Side-chain substitutions in a minibinder against a phage tail assembly chaperone

The target was a phage tail assembly chaperone from Burkholderiaceae: MLNRSQIFATNDLKSEVVEVPEWGGQVKVTVMTGLARDAFQKTNSDAPRAVSFFEGTLIVATVVGDDDQPLFTEDDIPLLQQRSADVVSRLARVAMRLNGLGVKATEDAEKNSEAAPSGSSGSDSPAS

The starting design was a minibinder of 64 residues: SLNLTPEQREAFLLFFADILMYAYADDNGIDLGDGEEVDVSKFTPEELAKIARAAERMHALLFN

Co-folded model of the target and the binder:
């Protein structure tokens, strides 16, 4: 059985290094921590319906440095909105994929639920 | 309570669907052209249904 010290010594955050030649290097995109997700939800709860703003909030929530600390804050969203839309969208799509926010992730979640053995276990229960 | 009106809810769902259409098209090699509006006829009804369900999930994440 795991103990508290063993758990907190681990790193459970999946990440991906993304090449950004337009910026002259690479960035690291990660799964959101619980705090990052809370901030992402809060920033978007009263935000405009603007694609560049939404993608900016994704980048703030998911782009980290080598120390796994955020590279950006919410104050950087207007600056990100002035950057290349194609570059920002490319990073945002990686963020969405890693964080289960895309079409593929939705299909996988649904397939796992529907693949639950409602009919394969010989159950008489109808699907529900 | 932070309940959206039905009109606000629909506007967010369409907003998320638009984002997801571009992402899906890029992943699947669908050419959307260079028009200002997404041409939904480029997607099959099955693809549009998948995108709509992903939009609902994204909306639920942000608003409940």
């Amino acid at each position: 059985m795991l103990n508290r010290s063993q758990i907190f010594a681990t790193n459970d955050l999946k990440s991906e290094v993304v090449e950004v030649p337009e910026w002259g290097g690479q960035v690291k995109v990660t799964v959101m921590t619980g705090l990052a997700r809370d901030a992402f939800q809060k920033t978007n709860s009263d935000a405009p319906r603007a694609v560049s703003f939404f993608e900016g909030t994704l980048i703030v929530a998911t782009v980290v440095g080598d120390d796994d600390q955020p590279l950006f804050t919410e104050d950087d969203i207007p600056l990100l909105q002035q950057r290349s839309a194609d570059v920002v969208s490319r990073l945002a799509r990686v963020a969405m994929r890693l964080n289960g926010l895309g079409v593929k992730a939705t299909e996988d979640a649904e397939k796992n639920s529907e693949a639950a053995p409602s009919g394969s276990s010989g159950s008489d229960s109808p699907a529900s | 309570s932070l309940n959206l009106t039905p009109e606000q809810r629909e506007a967010f769902l369409l907003f998320f669907a638009d984002i997801l259409m571009y992402a899906y098209a890029d992943d699947n090699g669908i050419d959307l052209g260079d028009g200002e509006e997404v041409d939904v006829s480029k997607f099959t009804p099955e693809e549009l249904a998948k995108i709509a369900r992903a939009a609902e999930r994204m909306h639920a994440l942000l608003f409940n």

The binder met the site with two helices. The first lay along target R49, V51, F54, R93 and M96, while the second reached from target R37 and F40, past the loop holding L101, to E107 and E110. Nothing was tested at the bench, so all structures and effects on binding are computed predictions. Each variant was made from the running best, initially the starting design, and compared with it.

The first variant combined I19W and K50H. Binder I19 had rested against target V51, F54 and M96, and binder K50 had formed a salt bridge with target E107. In this model, the pair appeared to leave the binder worse at binding. The tryptophan added target L58 and a hydrogen bond to E55, while the histidine lost the salt bridge. Crowding or the missing charge may have outweighed the added contacts.

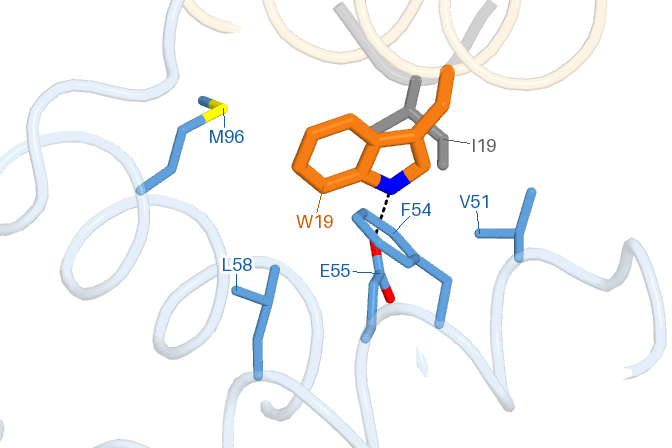
I19W beside target V51, F54, E55, L58 and M96, with the old side chain gray, the new one orange and target residues blue. Each close-up shows one of several predicted models, with close polar atoms joined by dashes; the description keeps to bonds found in a majority of the models.

Next, L61F replaced a leucine that touched target R37 and L101. Versus the running best, it was predicted to bind better. The ring kept those neighbors and reached target M32 and F40, and a backbone hydrogen bond to target R37 appeared. The broader side chain probably filled this largely hydrophobic pocket more completely. L61F was carried forward.

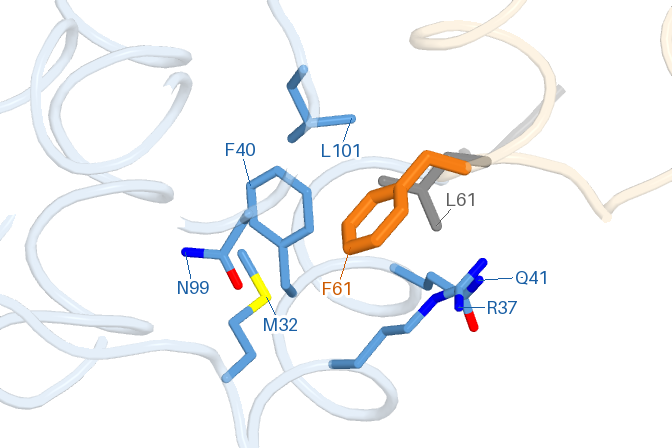
L61F among target M32, R37, F40, Q41 and L101.

I19A and F61K then changed both the isoleucine against target V51, F54 and M96 and the ring beside target M32 and F40. This binder was a far weaker predicted hit than the running best. The alanine made no lasting contact, the lysine touched only target G100 and L101, and the binder shifted on the target. Removing a hydrophobic anchor from each helix likely unseated it.

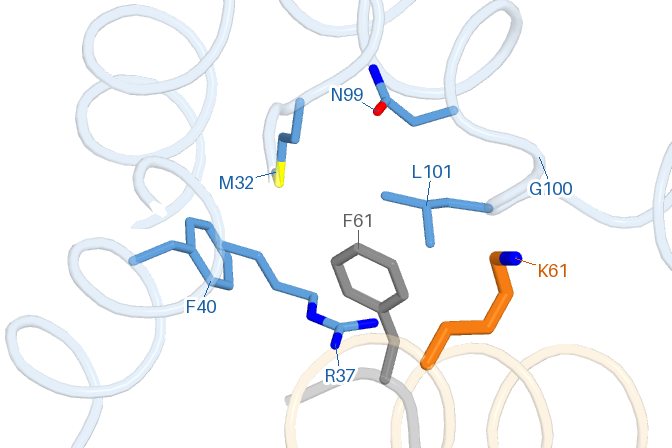
F61K with target M32, R37, F40, G100 and L101.

L20Y came with M58L. Binder L20 had touched target G102, and binder M58 had touched target F54, M96 and L101. In the prediction, this mutant looked like a step backward. The tyrosine spread over target M96 and L101 through V103, hydrogen bonding to the L101 backbone, while the new leucine lost target M96. Binder I19 also left target V51, suggesting that the changes disturbed nearby packing.

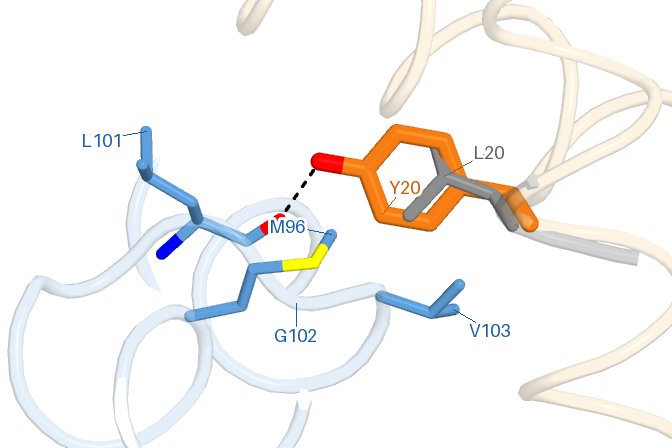
L20Y near target M96, L101, G102 and V103.

F15H and D26A replaced a ring lying on target R49, A50, V51 and F54 and an aspartate paired with target R93. Computed affinity improved, and both were kept. The histidine touched just target R49 and A50, binder Y22 met target V51, and binder D27 took over the salt bridge to target R93. The first helix may have settled more comfortably, although the contacts did not clearly explain the gain.

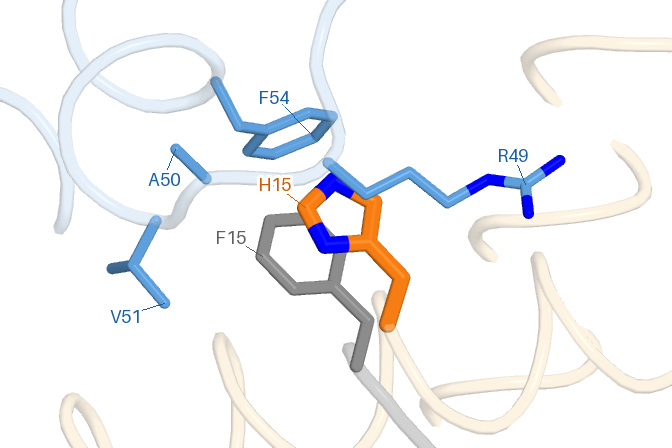
F15H beside target R49, A50, V51 and F54.

L2R and Y22R altered a loop leucine with no stable target contact and the tyrosine on target V51. The model indicated a stronger interface, and both joined the running best. Binder R2 still had no steady partner, and binder R22 stayed on target V51. With no new contact to account for the result, a longer-range effect of charge was only a possibility.

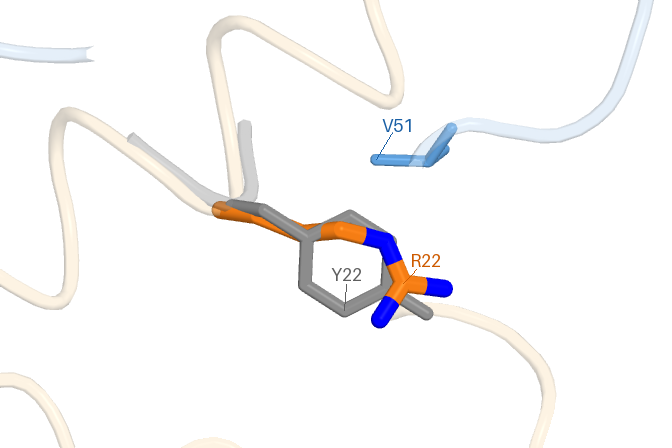
Y22R next to target V51.

K50R was paired with F63L. Binder K50 had touched target V103 and bridged to E107, while binder F63 had rested on target S45. In this model, the substitutions appeared to worsen binding. Both new side chains preserved those contacts, so the cause was unclear, though binder R53 lost its packing against target E110.

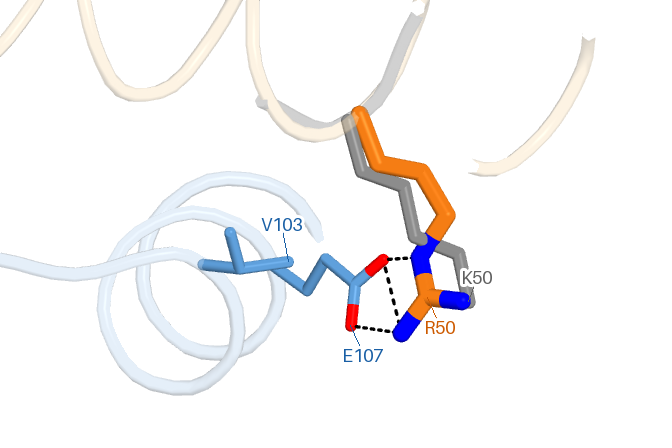
K50R with target V103 and E107.

R57E and F63D put acids on the second helix. Binder R57 had hydrogen bonded to target T106 and the backbone of G100, and binder F63 had touched target S45. Against the running best, the variant was expected to bind worse. The glutamate only grazed target T106, and the aspartate had no lasting contact. A carboxylate cannot donate hydrogen bonds as arginine does, which may explain part of the loss.

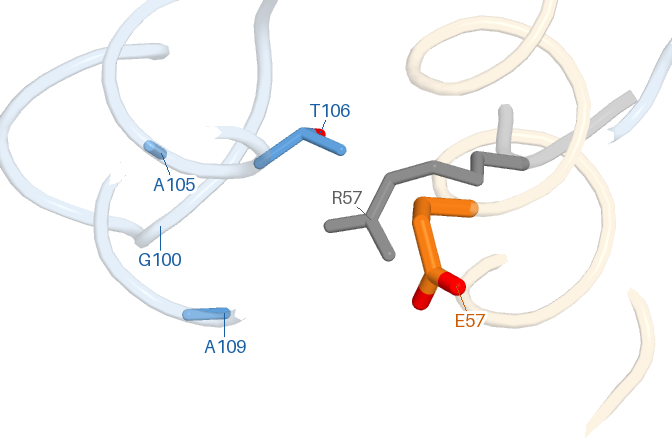
R57E near target G100, A105, T106 and A109.

I19L and K50L changed the isoleucine on target V51 and F54 and the lysine paired with target E107. The resulting binder was a weaker hit in the model. Binder L19 kept the same neighbors, while binder L50 lay against target V103, T106 and E107 without a salt bridge. The lost charge pair or the different branching at position 19 could have been responsible.

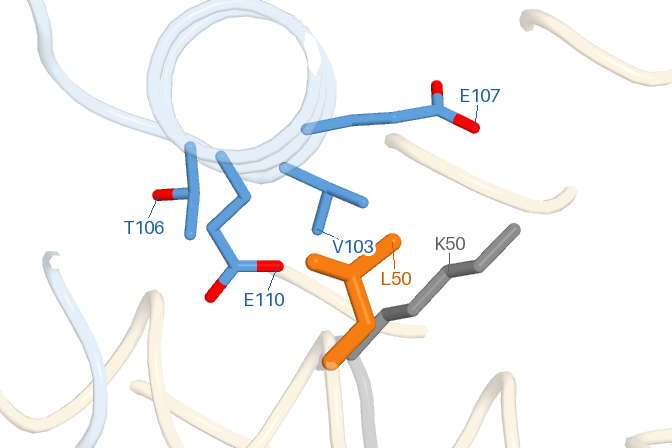
K50L beside target V103, T106, E107 and E110.

D27E lengthened the acid that formed a salt bridge with target R93. The modelled mutant looked like a wash and was not kept. The glutamate touched target R93 but no longer bridged to it, suggesting that this charge pair contributed little or that packing made up for it.

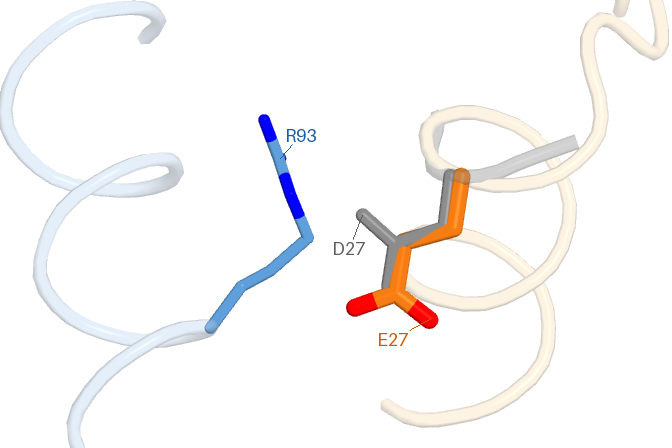
D27E next to target R93.

A11E and I19M replaced an alanine that skimmed target P48 and the isoleucine on target V51 and F54. Predicted affinity fell sharply. The glutamate settled against target P48, but the methionine held only target F54, and binder R22 also lost target V51. A flexible, unbranched chain may have covered this patch poorly, though its effect was not isolated.

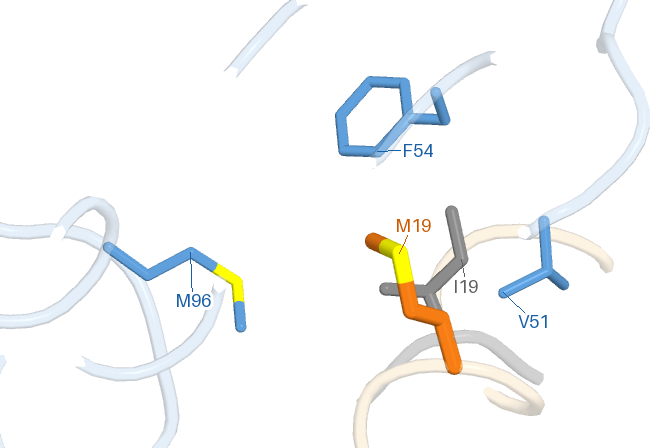
I19M with target V51, F54 and M96.

A26T and F61A changed the alanine against target R93 and the ring among target M32, R37, F40 and L101. The model reported a weaker interface. The threonine still touched target R93, whereas binder A61 retained only a backbone hydrogen bond to target Q41. Given the result for L61F alone, the emptied pocket was the likelier cause.

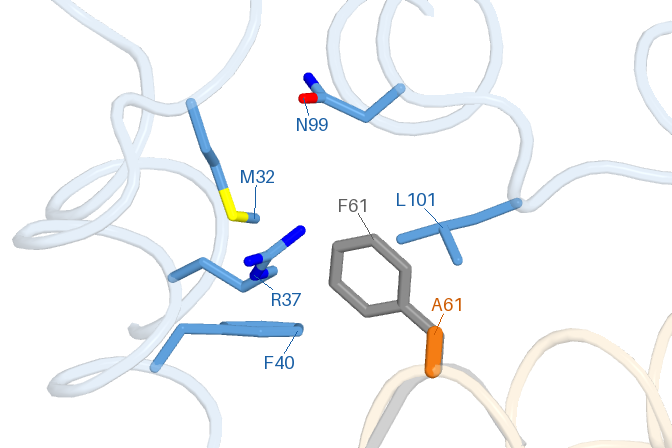
F61A among target M32, R37, F40 and L101.

A11D placed an acid where alanine had brushed target P48. In this model, it appeared to leave binding no better or worse, and the running best stood. The aspartate formed a salt bridge with target R49, but binder F12 and H15 traded target P48 for other residues in that loop. This rearrangement, or the cost of stripping water from the charges, may have cancelled any benefit.

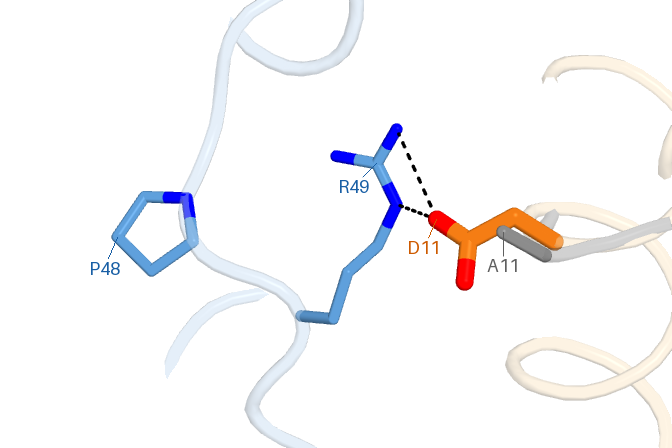
A11D near target P48 and R49.

F12M was combined with I51T. Binder F12 had lain on target A47 and P48, and binder I51 had only slight contact with target V103. As modelled, the mutant looked like a setback. The methionine merely grazed target R49, and the threonine remained at the fringe of target V103. Losing the ring's broad contact with the loop was a plausible cause, as was threonine's poorer fit in a helix.

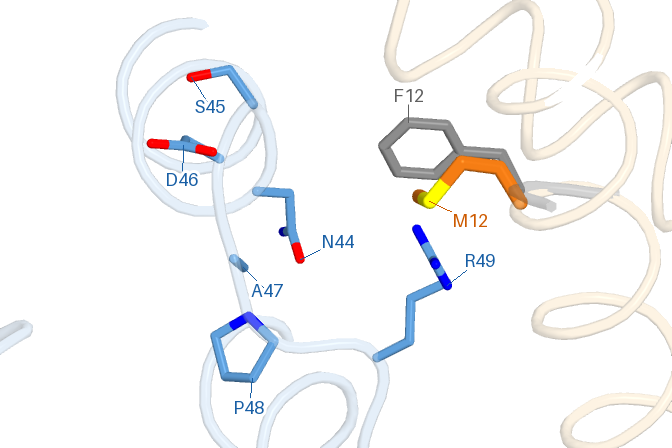
F12M along target N44 through R49.

I19V and L62F replaced the isoleucine on target V51 and F54 and a leucine on target F40 and N44. Predicted affinity improved, and both were carried forward. The valine kept its neighbors and added target M96, while the phenylalanine added target Q41 and F54, although binder F61 lost target M32. A smaller and a larger side chain may have complemented each other around target F54.

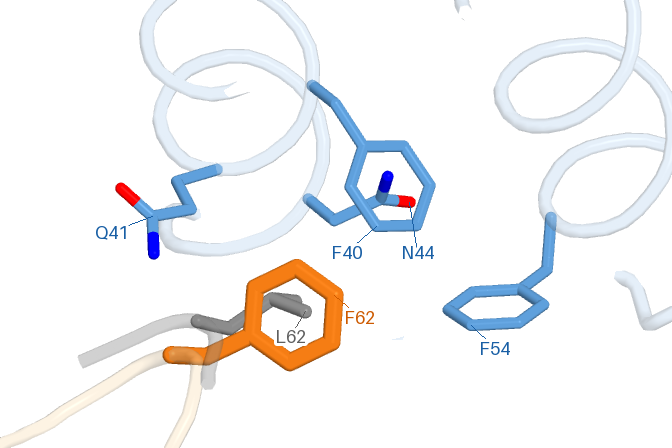
L62F with target F40, Q41, N44 and F54.

I51F and F62G changed the isoleucine at the edge of target V103 and the ring on target F40, Q41, N44 and F54. Versus the running best, the variant was predicted to bind far worse. Binder F51 made fuller contact with target V103, but the glycine scarcely reached target Q41, and binder F12 left target A47 and P48. Glycine probably opened a gap and loosened the end of the helix.

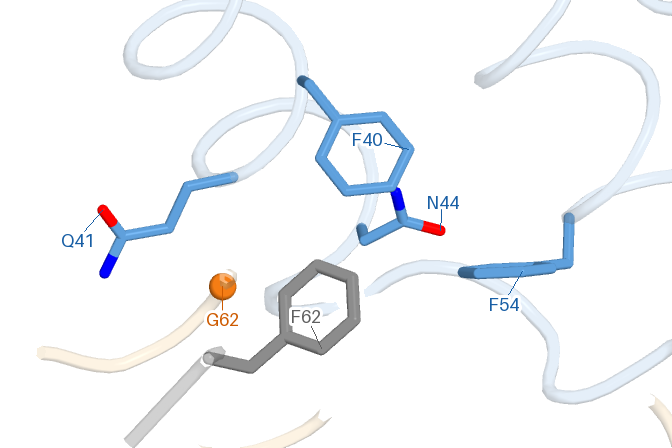
F62G with target F40, Q41, N44 and F54.

The best design overall carried L2R, F15H, I19V, Y22R, D26A, L61F and L62F, and was predicted to bind far better than the start, with a confidently modelled interface.

Its sequence was: SRNLTPEQREAFLLHFADVLMRAYAADNGIDLGDGEEVDVSKFTPEELAKIARAAERMHAFFFN

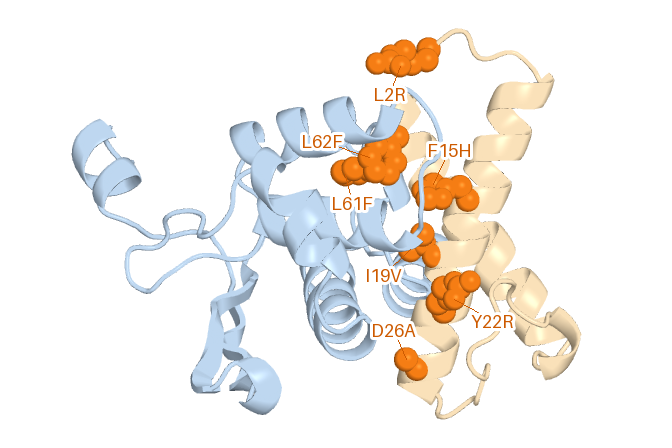
The final complex, with the target pale blue, the binder pale orange and the side chains that differ from the start as orange spheres.

Against this target, the predictions favored aromatic side chains at binder positions 61 and 62, covering the surface around target F40, F54 and L101. Only the gain from binder F61 was isolated; the other preferences were inferred from paired substitutions. Binder position 19 appeared to suit a compact, beta-branched valine or isoleucine against target V51 and F54. Around this core, the favored designs kept binder F12 on the target loop at P48, binder M58 on target F54, binder K50 paired with target E107, and binder R57 bonded to the backbone of target G100. They also carried binder H15 with A26 and R2 with R22, for less evident reasons.

The predictions argued against small or charged replacements at binder position 61, glycine at 62, an acid at 57, and alanine or longer side chains at 19. Making a salt bridge to target R49 or losing one to target R93 changed little, so well-fitted hydrophobic packing seemed a better guide than simply adding contacts.